Student: What is the starting design, and how does it sit on its target?

Tutor: It is a nanobody directed at a DUF5615 domain-containing protein from Runella. Every structure and binding effect we discuss is a computational prediction rather than an experimental measurement.

Student: Here is the target: MKFLIDAQLPPALKFVFSSRGYEACHTLDLPFKNDTPDQEIVALAEREGYIVITKDKDFYNSFVLKHQPEKLILVRVGNIRIKDLKAIFENNFDKLLHLLNHKDLVIVGIDKIEIHI

And the starting nanobody: QVQLVEYGGGSVQAGGYLRLSCVASGSDFSDYMMGWYRQAPGKERELVASIYGDYPPDYADSVKGRFTISRDNAKNTVYLQMNSLKPEDTAVYYCAAIGDDGDYKYYWGQGTQVTVSS

In silico complex, binder last:
């Protein structure tokens, strides 16, 4: 599994995944930077096999309409501290990976992780 | 607010070494993700290395095994040790800090020139 974190989420989130041996990057780390159009992010994810992690409903709409990107993590928390966001992913990491093995969409909220499709 | 100042840039021959430092002003340095990015003439800015908390650092493939990022929270300083320098490493090197305040604001230094001649 490889992970691509969208510009609206903090780059530090990549370390939760990389510390567990998963490849992870953020759009800041890419040549296109944080102004990368959503369709270029989707194209990169499809080409390289990234699971996209985003707050952006436009990615959710693209997933529902076109199943692109192939796998999506939709984060439904407000603008919270990086340490609190990190804690949500750390505390639920094994559940998240288990769901991603069986589902193409996972929704991450403040109190729980849900399957949507 | 964070202000960042880079030091240690310069000119060296290929195979040489440099050590960059970036001094941060402001509070809560230990809570920030710190990184080094570089931009060569006519190229896009790229990640070189980044460090956050106690996690292992992240490196671009082009610098793995040659460059080492480290931080000293007591001195509010992040370092980049650059060994076995190549002409392809010639760029302006920027220090970056990403705050932990919910809007994830990026702070950038003015950059320091590194030139590697053959």
């Amino acid at each position: 599994m490889k992970f691509l974190i969208d510009a609206q989420l903090p780059p530090a989130l990549k370390f939760v995944f990389s510390s567990r041996g998963y490849e992870a990057c953020h759009t800041l780390d890419l040549p296109f930077k944080n102004d990368t159009p959503d369709q270029e992010i989707v194209a990169l994810a499809e080409r390289e096999g990234y699971i996209v992690i985003t707050k952006d409903k436009d990615f959710y709409n693209s997933f529902v309409l076109k199943h692109q990107p192939e796998k999506l993590i939709l984060v439904r928390v407000g603008n919270i501290r990086i340490k609190d966001l990190k804690a949500i992913f750390e505390n639920n990491f094994d559940k998240l990976l288990h769901l991603l093995n069986h589902k193409d969409l996972v929704i991450v909220g403040i109190d729980k992780i849900e399957i949507h499709i | 607010q964070v202000q960042l100042v880079e030091y240690g840039g310069g000119s060296v021959q290929a195979g040489g070494y440099l050590r960059l430092s970036c001094v941060a002003s402001g509070s809560d340095f230990s809570d920030y993700m710190m990184g080094w990015y570089r931009q060569a003439p006519g190229k896009e800015r790229e990640l070189v290395a980044s460090i956050y908390g106690d996690y292992p650092p992240d490196y671009a493939d082009s610098v793995k095994g040659r460059f080492t990022i480290s931080r000293d929270n007591a001195k509010n300083t992040v370092y980049l040790q650059m060994n076995s320098l190549k002409p392809e490493d010639t760029a302006v090197y920027y220090c970056a800090a990403i705050g932990d305040d919910g809007d994830y604001k990026y702070y950038w230094g003015q950059g320091t020139q590194v030139t590697v001649s053959s």

Tutor: We number each chain sequentially, without an antibody scheme. The binder's M33 in CDR1, with Y52 and Y55 in CDR2, covers a target helix around A12 and F15. CDR3 reaches the target's P10, P11 and the stretch from I80 to I82, while the framework meets L28, D29, P31 and K33.

Student: In CDR2, Y52 rests against the target's A12, F15 and I82. What does Y52→F do?

Tutor: It ranks worse. Phenylalanine keeps the same neighbours, so the contacts don't explain the value of the hydroxyl.

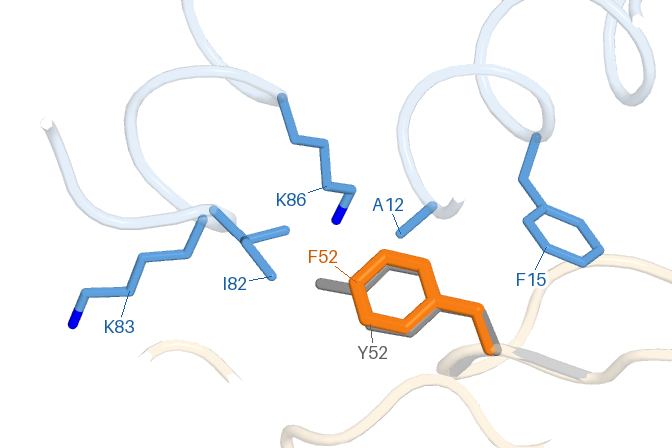
Y52→F near the target's A12, F15 and I82, with the old side chain gray, the new one orange and target residues blue. Dashes in these pictures mark polar contacts in a single prediction; the description keeps to bonds found in a majority of the models.

Student: Y55 touches the target's F15, V16, S19 and K86 and hydrogen-bonds to E90. What about Y55→F?

Tutor: That is a far poorer predicted binder. No reliable placement emerges, so although phenylalanine cannot make the bond to E90, we can't establish that as the cause.

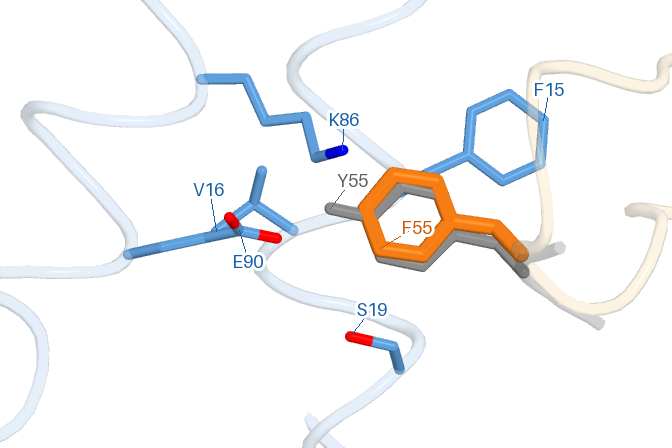
Y55→F with the target's F15, V16, S19, K86 and E90.

Student: D58 in CDR2 lies against the target's K14 and F15, salt-bridging K14 close to the like-charged D29. And D58→E?

Tutor: The modelled interaction gets weaker. The salt bridge survives, but two hydrogen bonds go: binder Y37 to target D29, and binder S50 to target K14. The longer acid probably disturbs this polar cluster.

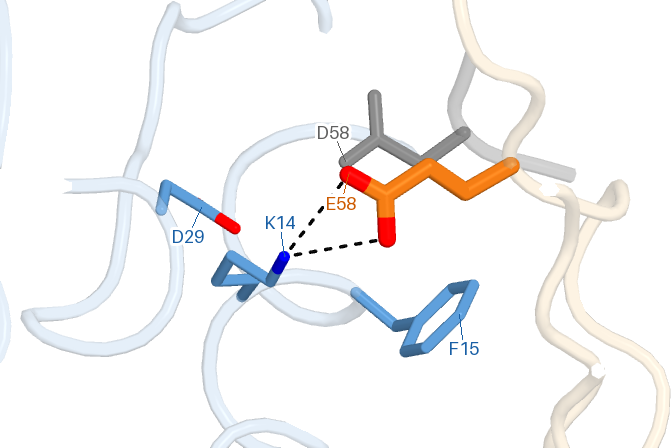
D58→E with the target's K14, F15 and D29.

Student: Back to Y55, with its helix contacts and bond to the target's E90. How does Y55→S fare?

Tutor: It is predicted to be about neutral, and isn't kept. Serine touches only the target's F15, so neither the ring nor the E90 bond seems essential. Why phenylalanine does so much worse remains unexplained.

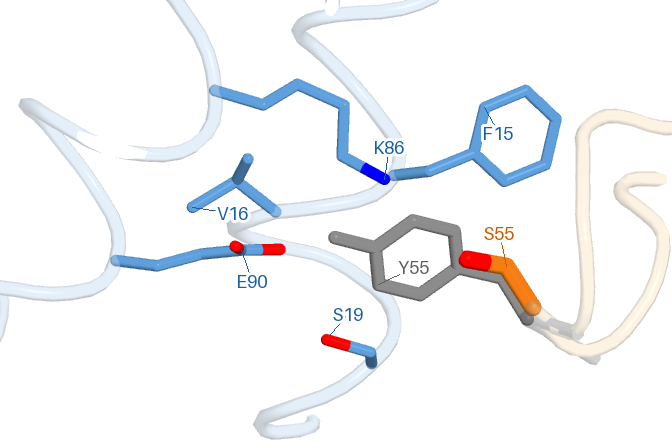
Y55→S with the target's F15, V16, S19, K86 and E90.

Student: G102 in CDR3 just grazes the target's N79 and I80. What happens with G102→K?

Tutor: This candidate ranks better and becomes the current lead. Lysine lies along the target's N79, I80 and R81, so its long chain plausibly supplies packing that glycine lacks. The binder's D100 also gains contact with target K83, while it and Y52 lose packing against I82.

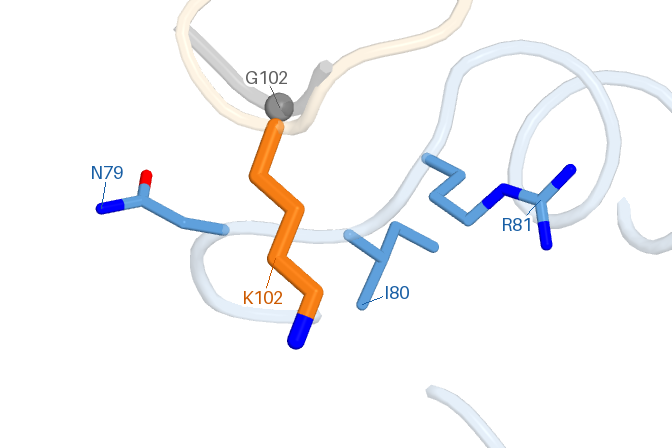
G102→K with the target's N79, I80 and R81.

Student: In the current lead, Y104 of CDR3 meets the target's P10 and I82 and hydrogen-bonds to the I80 backbone. What of Y104→D?

Tutor: The mutation is predicted to be strongly deleterious. Aspartate holds no consistent contact, and the binder's D100 loses its packing against target R81. A short, charged group seems ill suited to this greasy patch.

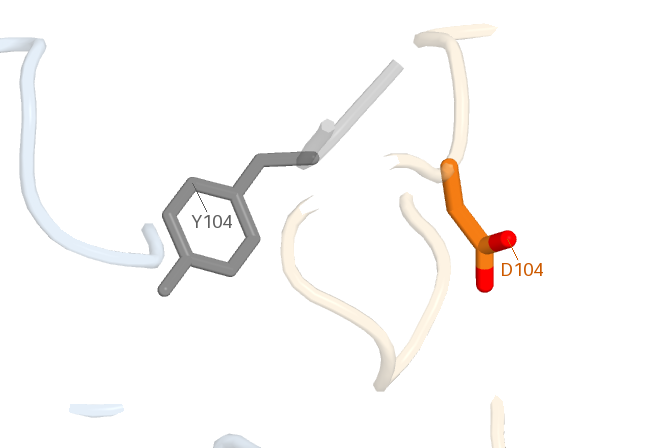
Y104→D, with the old binder laid onto the new pose and no target residue near enough to draw.

Student: K102 runs beside the target's N79, I80 and R81. Suppose we take K102→Y?

Tutor: It is a poorer predicted binder than the current lead. Tyrosine touches the same residues, but the binder's D100 no longer packs against target R81. A flexible chain may share this space more easily than a ring.

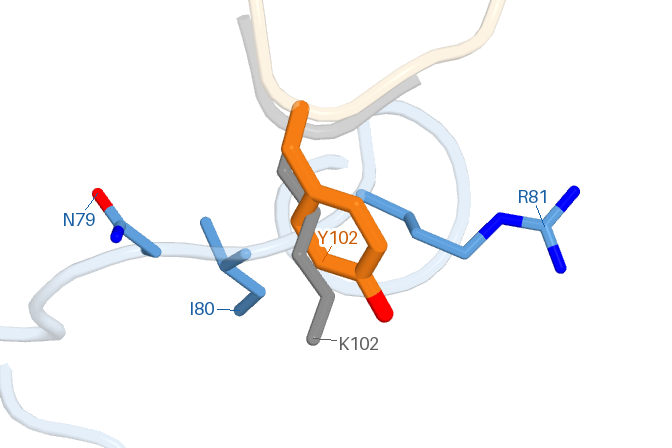
K102→Y with the target's N79, I80 and R81.

Student: D100 in CDR3 salt-bridges the target's R81 and K83 and hydrogen-bonds to the backbone of I82 and K83. What does D100→Y give?

Tutor: A much weaker modelled interaction, with no trustworthy pose to inspect. Presumably a bulky, neutral ring cannot replace a small acid in that network.

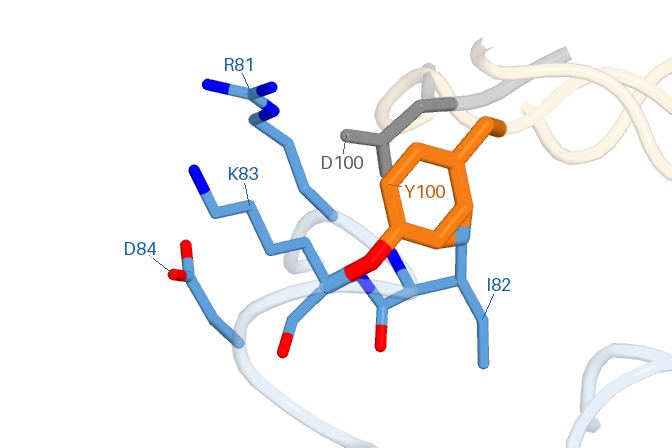
D100→Y with the target's R81, I82, K83 and D84.

Student: And D100→G, at that same link to the target's R81 and K83?

Tutor: It ranks far worse. Glycine only brushes the target's R81 and I82, and the binder's Y37 and S50 lose their hydrogen bonds too. Since the smallest residue also suffers, bulk alone is unlikely to be the problem.

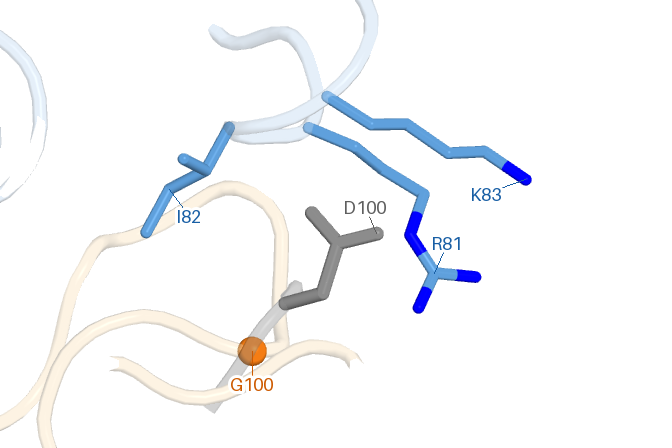
D100→G with the target's R81, I82 and K83.

Student: What if D100→R reverses the charge facing those two basic target residues?

Tutor: That is predicted to be highly deleterious. Arginine keeps only a faint contact with the target's I82. It forfeits the salt bridges and is probably repelled by R81 and K83 as well.

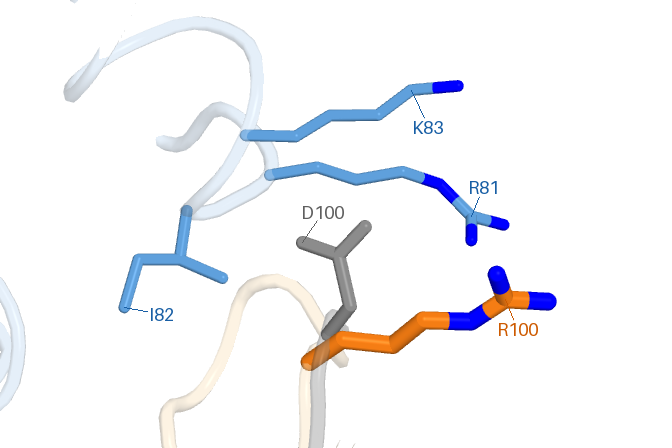
D100→R with the target's R81, I82 and K83.

Student: P56 in CDR2 only skims the target's F15 and S19. How about P56→T?

Tutor: The candidate ranks worse. Threonine just grazes F15, and such marginal contacts explain little. Proline may help by holding the loop's shape.

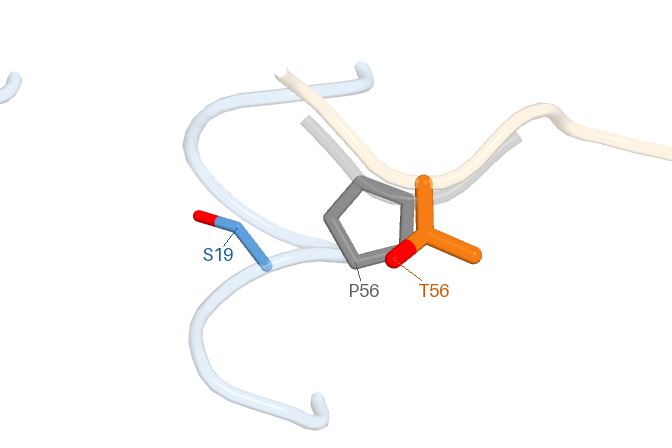
P56→T with the target's S19.

Student: D101 in CDR3 lightly brushes the target's I80, R81 and I82. What comes of D101→P?

Tutor: A far poorer predicted binder, whose position on the target is uncertain. Proline removes a charge and restricts the backbone between the binder's D100 and K102, and either change might unsettle the loop.

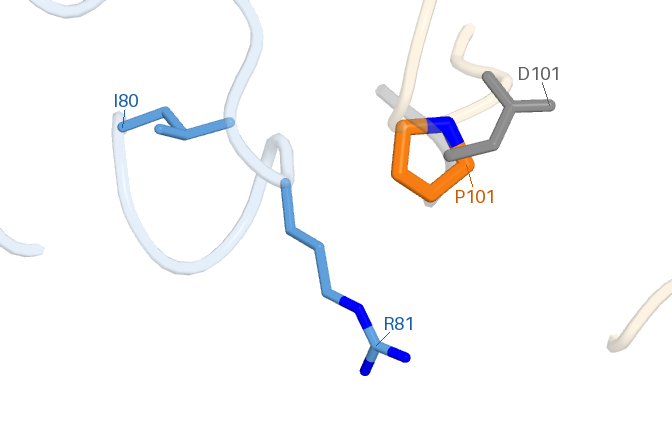
D101→P with the target's I80 and R81.

Student: Returning to D100, with its salt bridges and its bonds to the target backbone, what about D100→S?

Tutor: The modelled interaction gets much weaker. Serine makes only glancing contact with the target's R81 and I82. Being small and polar is apparently not enough, and all these replacements point to a need for the carboxylate.

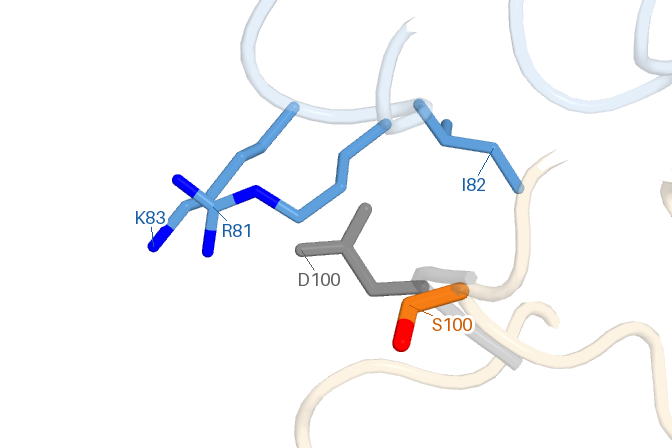
D100→S with the target's R81, I82 and K83.

Student: And D101→Y, where aspartate has that light contact with the target's I80 to I82?

Tutor: It is predicted to be deleterious, though less so than proline. The ring hardly reaches I80 and I82. Both replacements remove an acid near the target's R81, which might matter, but the contacts don't settle it.

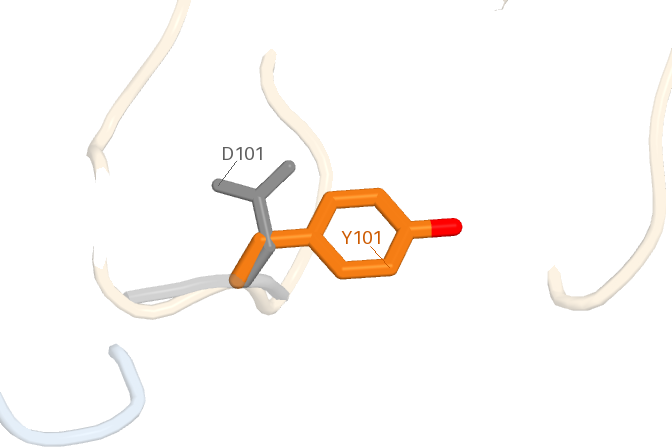
D101→Y, with no target residue near enough to draw.

Student: Y104 has its ring by the target's P10 and I82 and a bond to the I80 backbone. What does Y104→F do?

Tutor: It ranks worse. Phenylalanine touches more of the target, Q8 through P11 plus I82, but cannot make that bond. The binder's D100 also loses its R81 packing and its bond to the I82 backbone. The hydroxyl may hold CDR3 in register.

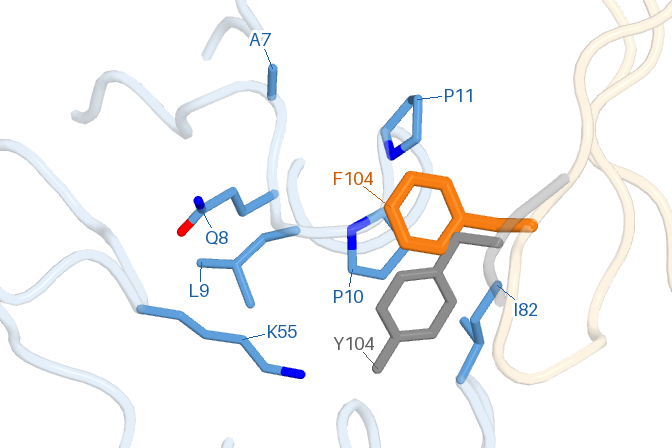
Y104→F with the target's Q8, L9, P10, P11 and I82.

Student: What about Y104→M, at the same spot beside the target's P10, I80 and I82?

Tutor: The modelled interaction is weaker. Methionine settles against the target's Q8, L9 and P10 without the I80 bond, and the binder's D100 loses packing against R81 and K83. Nonpolar side chains seem to do better here than aspartate, yet neither matches tyrosine.

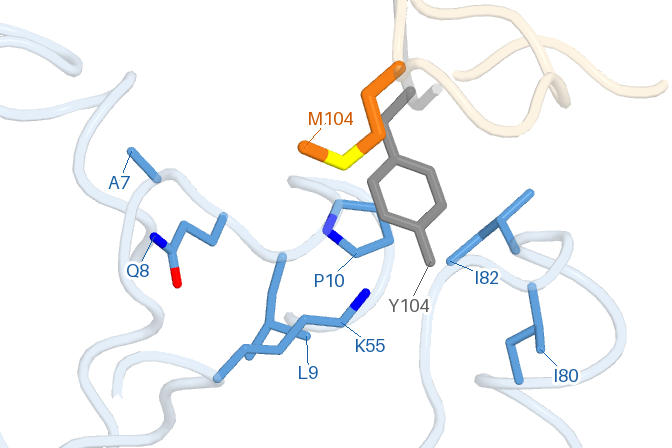
Y104→M with the target's Q8, L9, P10, I80 and I82.

Student: M33 in CDR1 sits against the target's P11, A12 and F15. How does M33→Y fare?

Tutor: It is predicted to be beneficial, and joins K102 in the current lead. Tyrosine has the same partners, and the binder's E44 gains contact with target K33. A broad, rigid ring may cover this nonpolar patch better, though the contacts alone don't show that.

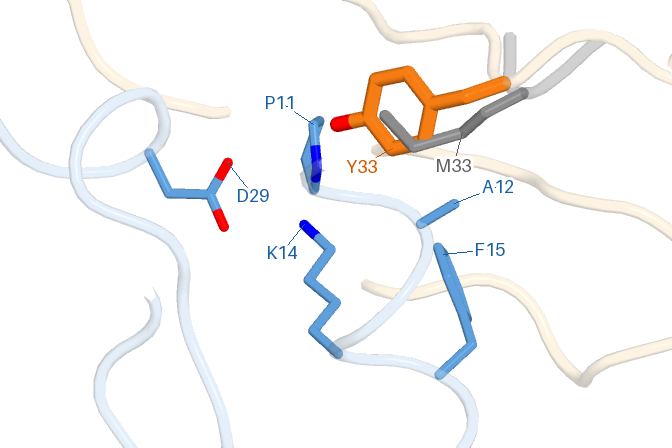
M33→Y with the target's P11, A12, K14, F15 and D29.

Student: P57 in CDR2 has only a slight contact with the target's F15. And P57→D?

Tutor: It ranks far worse than the current lead, and no dependable pose is found. Losing proline's rigidity or adding an acid beside the binder's D58 could be responsible.

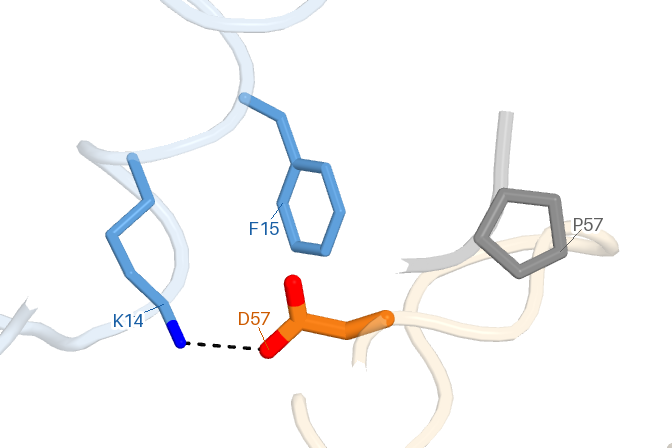
P57→D with the target's K14 and F15.

Student: Which design is best overall?

Tutor: The one carrying G102→K and M33→Y. It is a far better predicted binder than the start, with a confidently modelled interface.

Its sequence is: QVQLVEYGGGSVQAGGYLRLSCVASGSDFSDYYMGWYRQAPGKERELVASIYGDYPPDYADSVKGRFTISRDNAKNTVYLQMNSLKPEDTAVYYCAAIGDDKDYKYYWGQGTQVTVSS

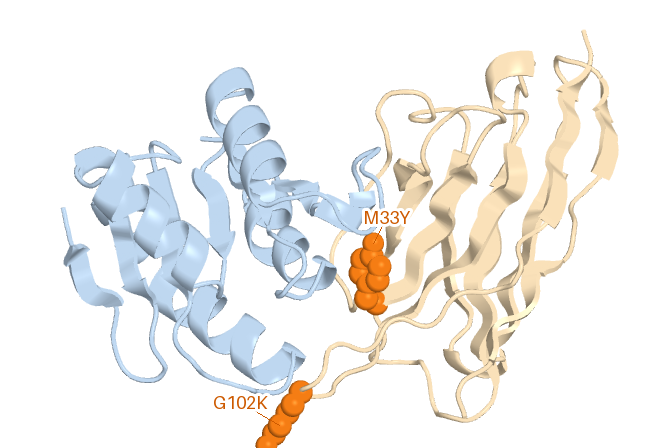
The whole final complex, with the target pale blue, the binder pale orange and side chains that differ from the start as orange spheres.

Student: So what does this target want from a binder?

Tutor: The predictions favor tyrosines at binder positions 33 and 52, over the target's nonpolar P11, A12 and F15. In CDR3 they favor aspartate at 100, facing the target's R81 and K83, lysine at 102 along N79 to R81, and tyrosine at 104, whose ring covers P10 and I82 while it bonds to the I80 backbone. Beside the target's K14, they prefer aspartate to glutamate at binder position 58.

They disfavor removing the acid at 100 or swapping tyrosine for phenylalanine at 52, 55 or 104, although 55 tolerates serine. They also favor keeping the binder's P56, P57 and D101, which hardly touch the target yet prove costly to replace in every case tried.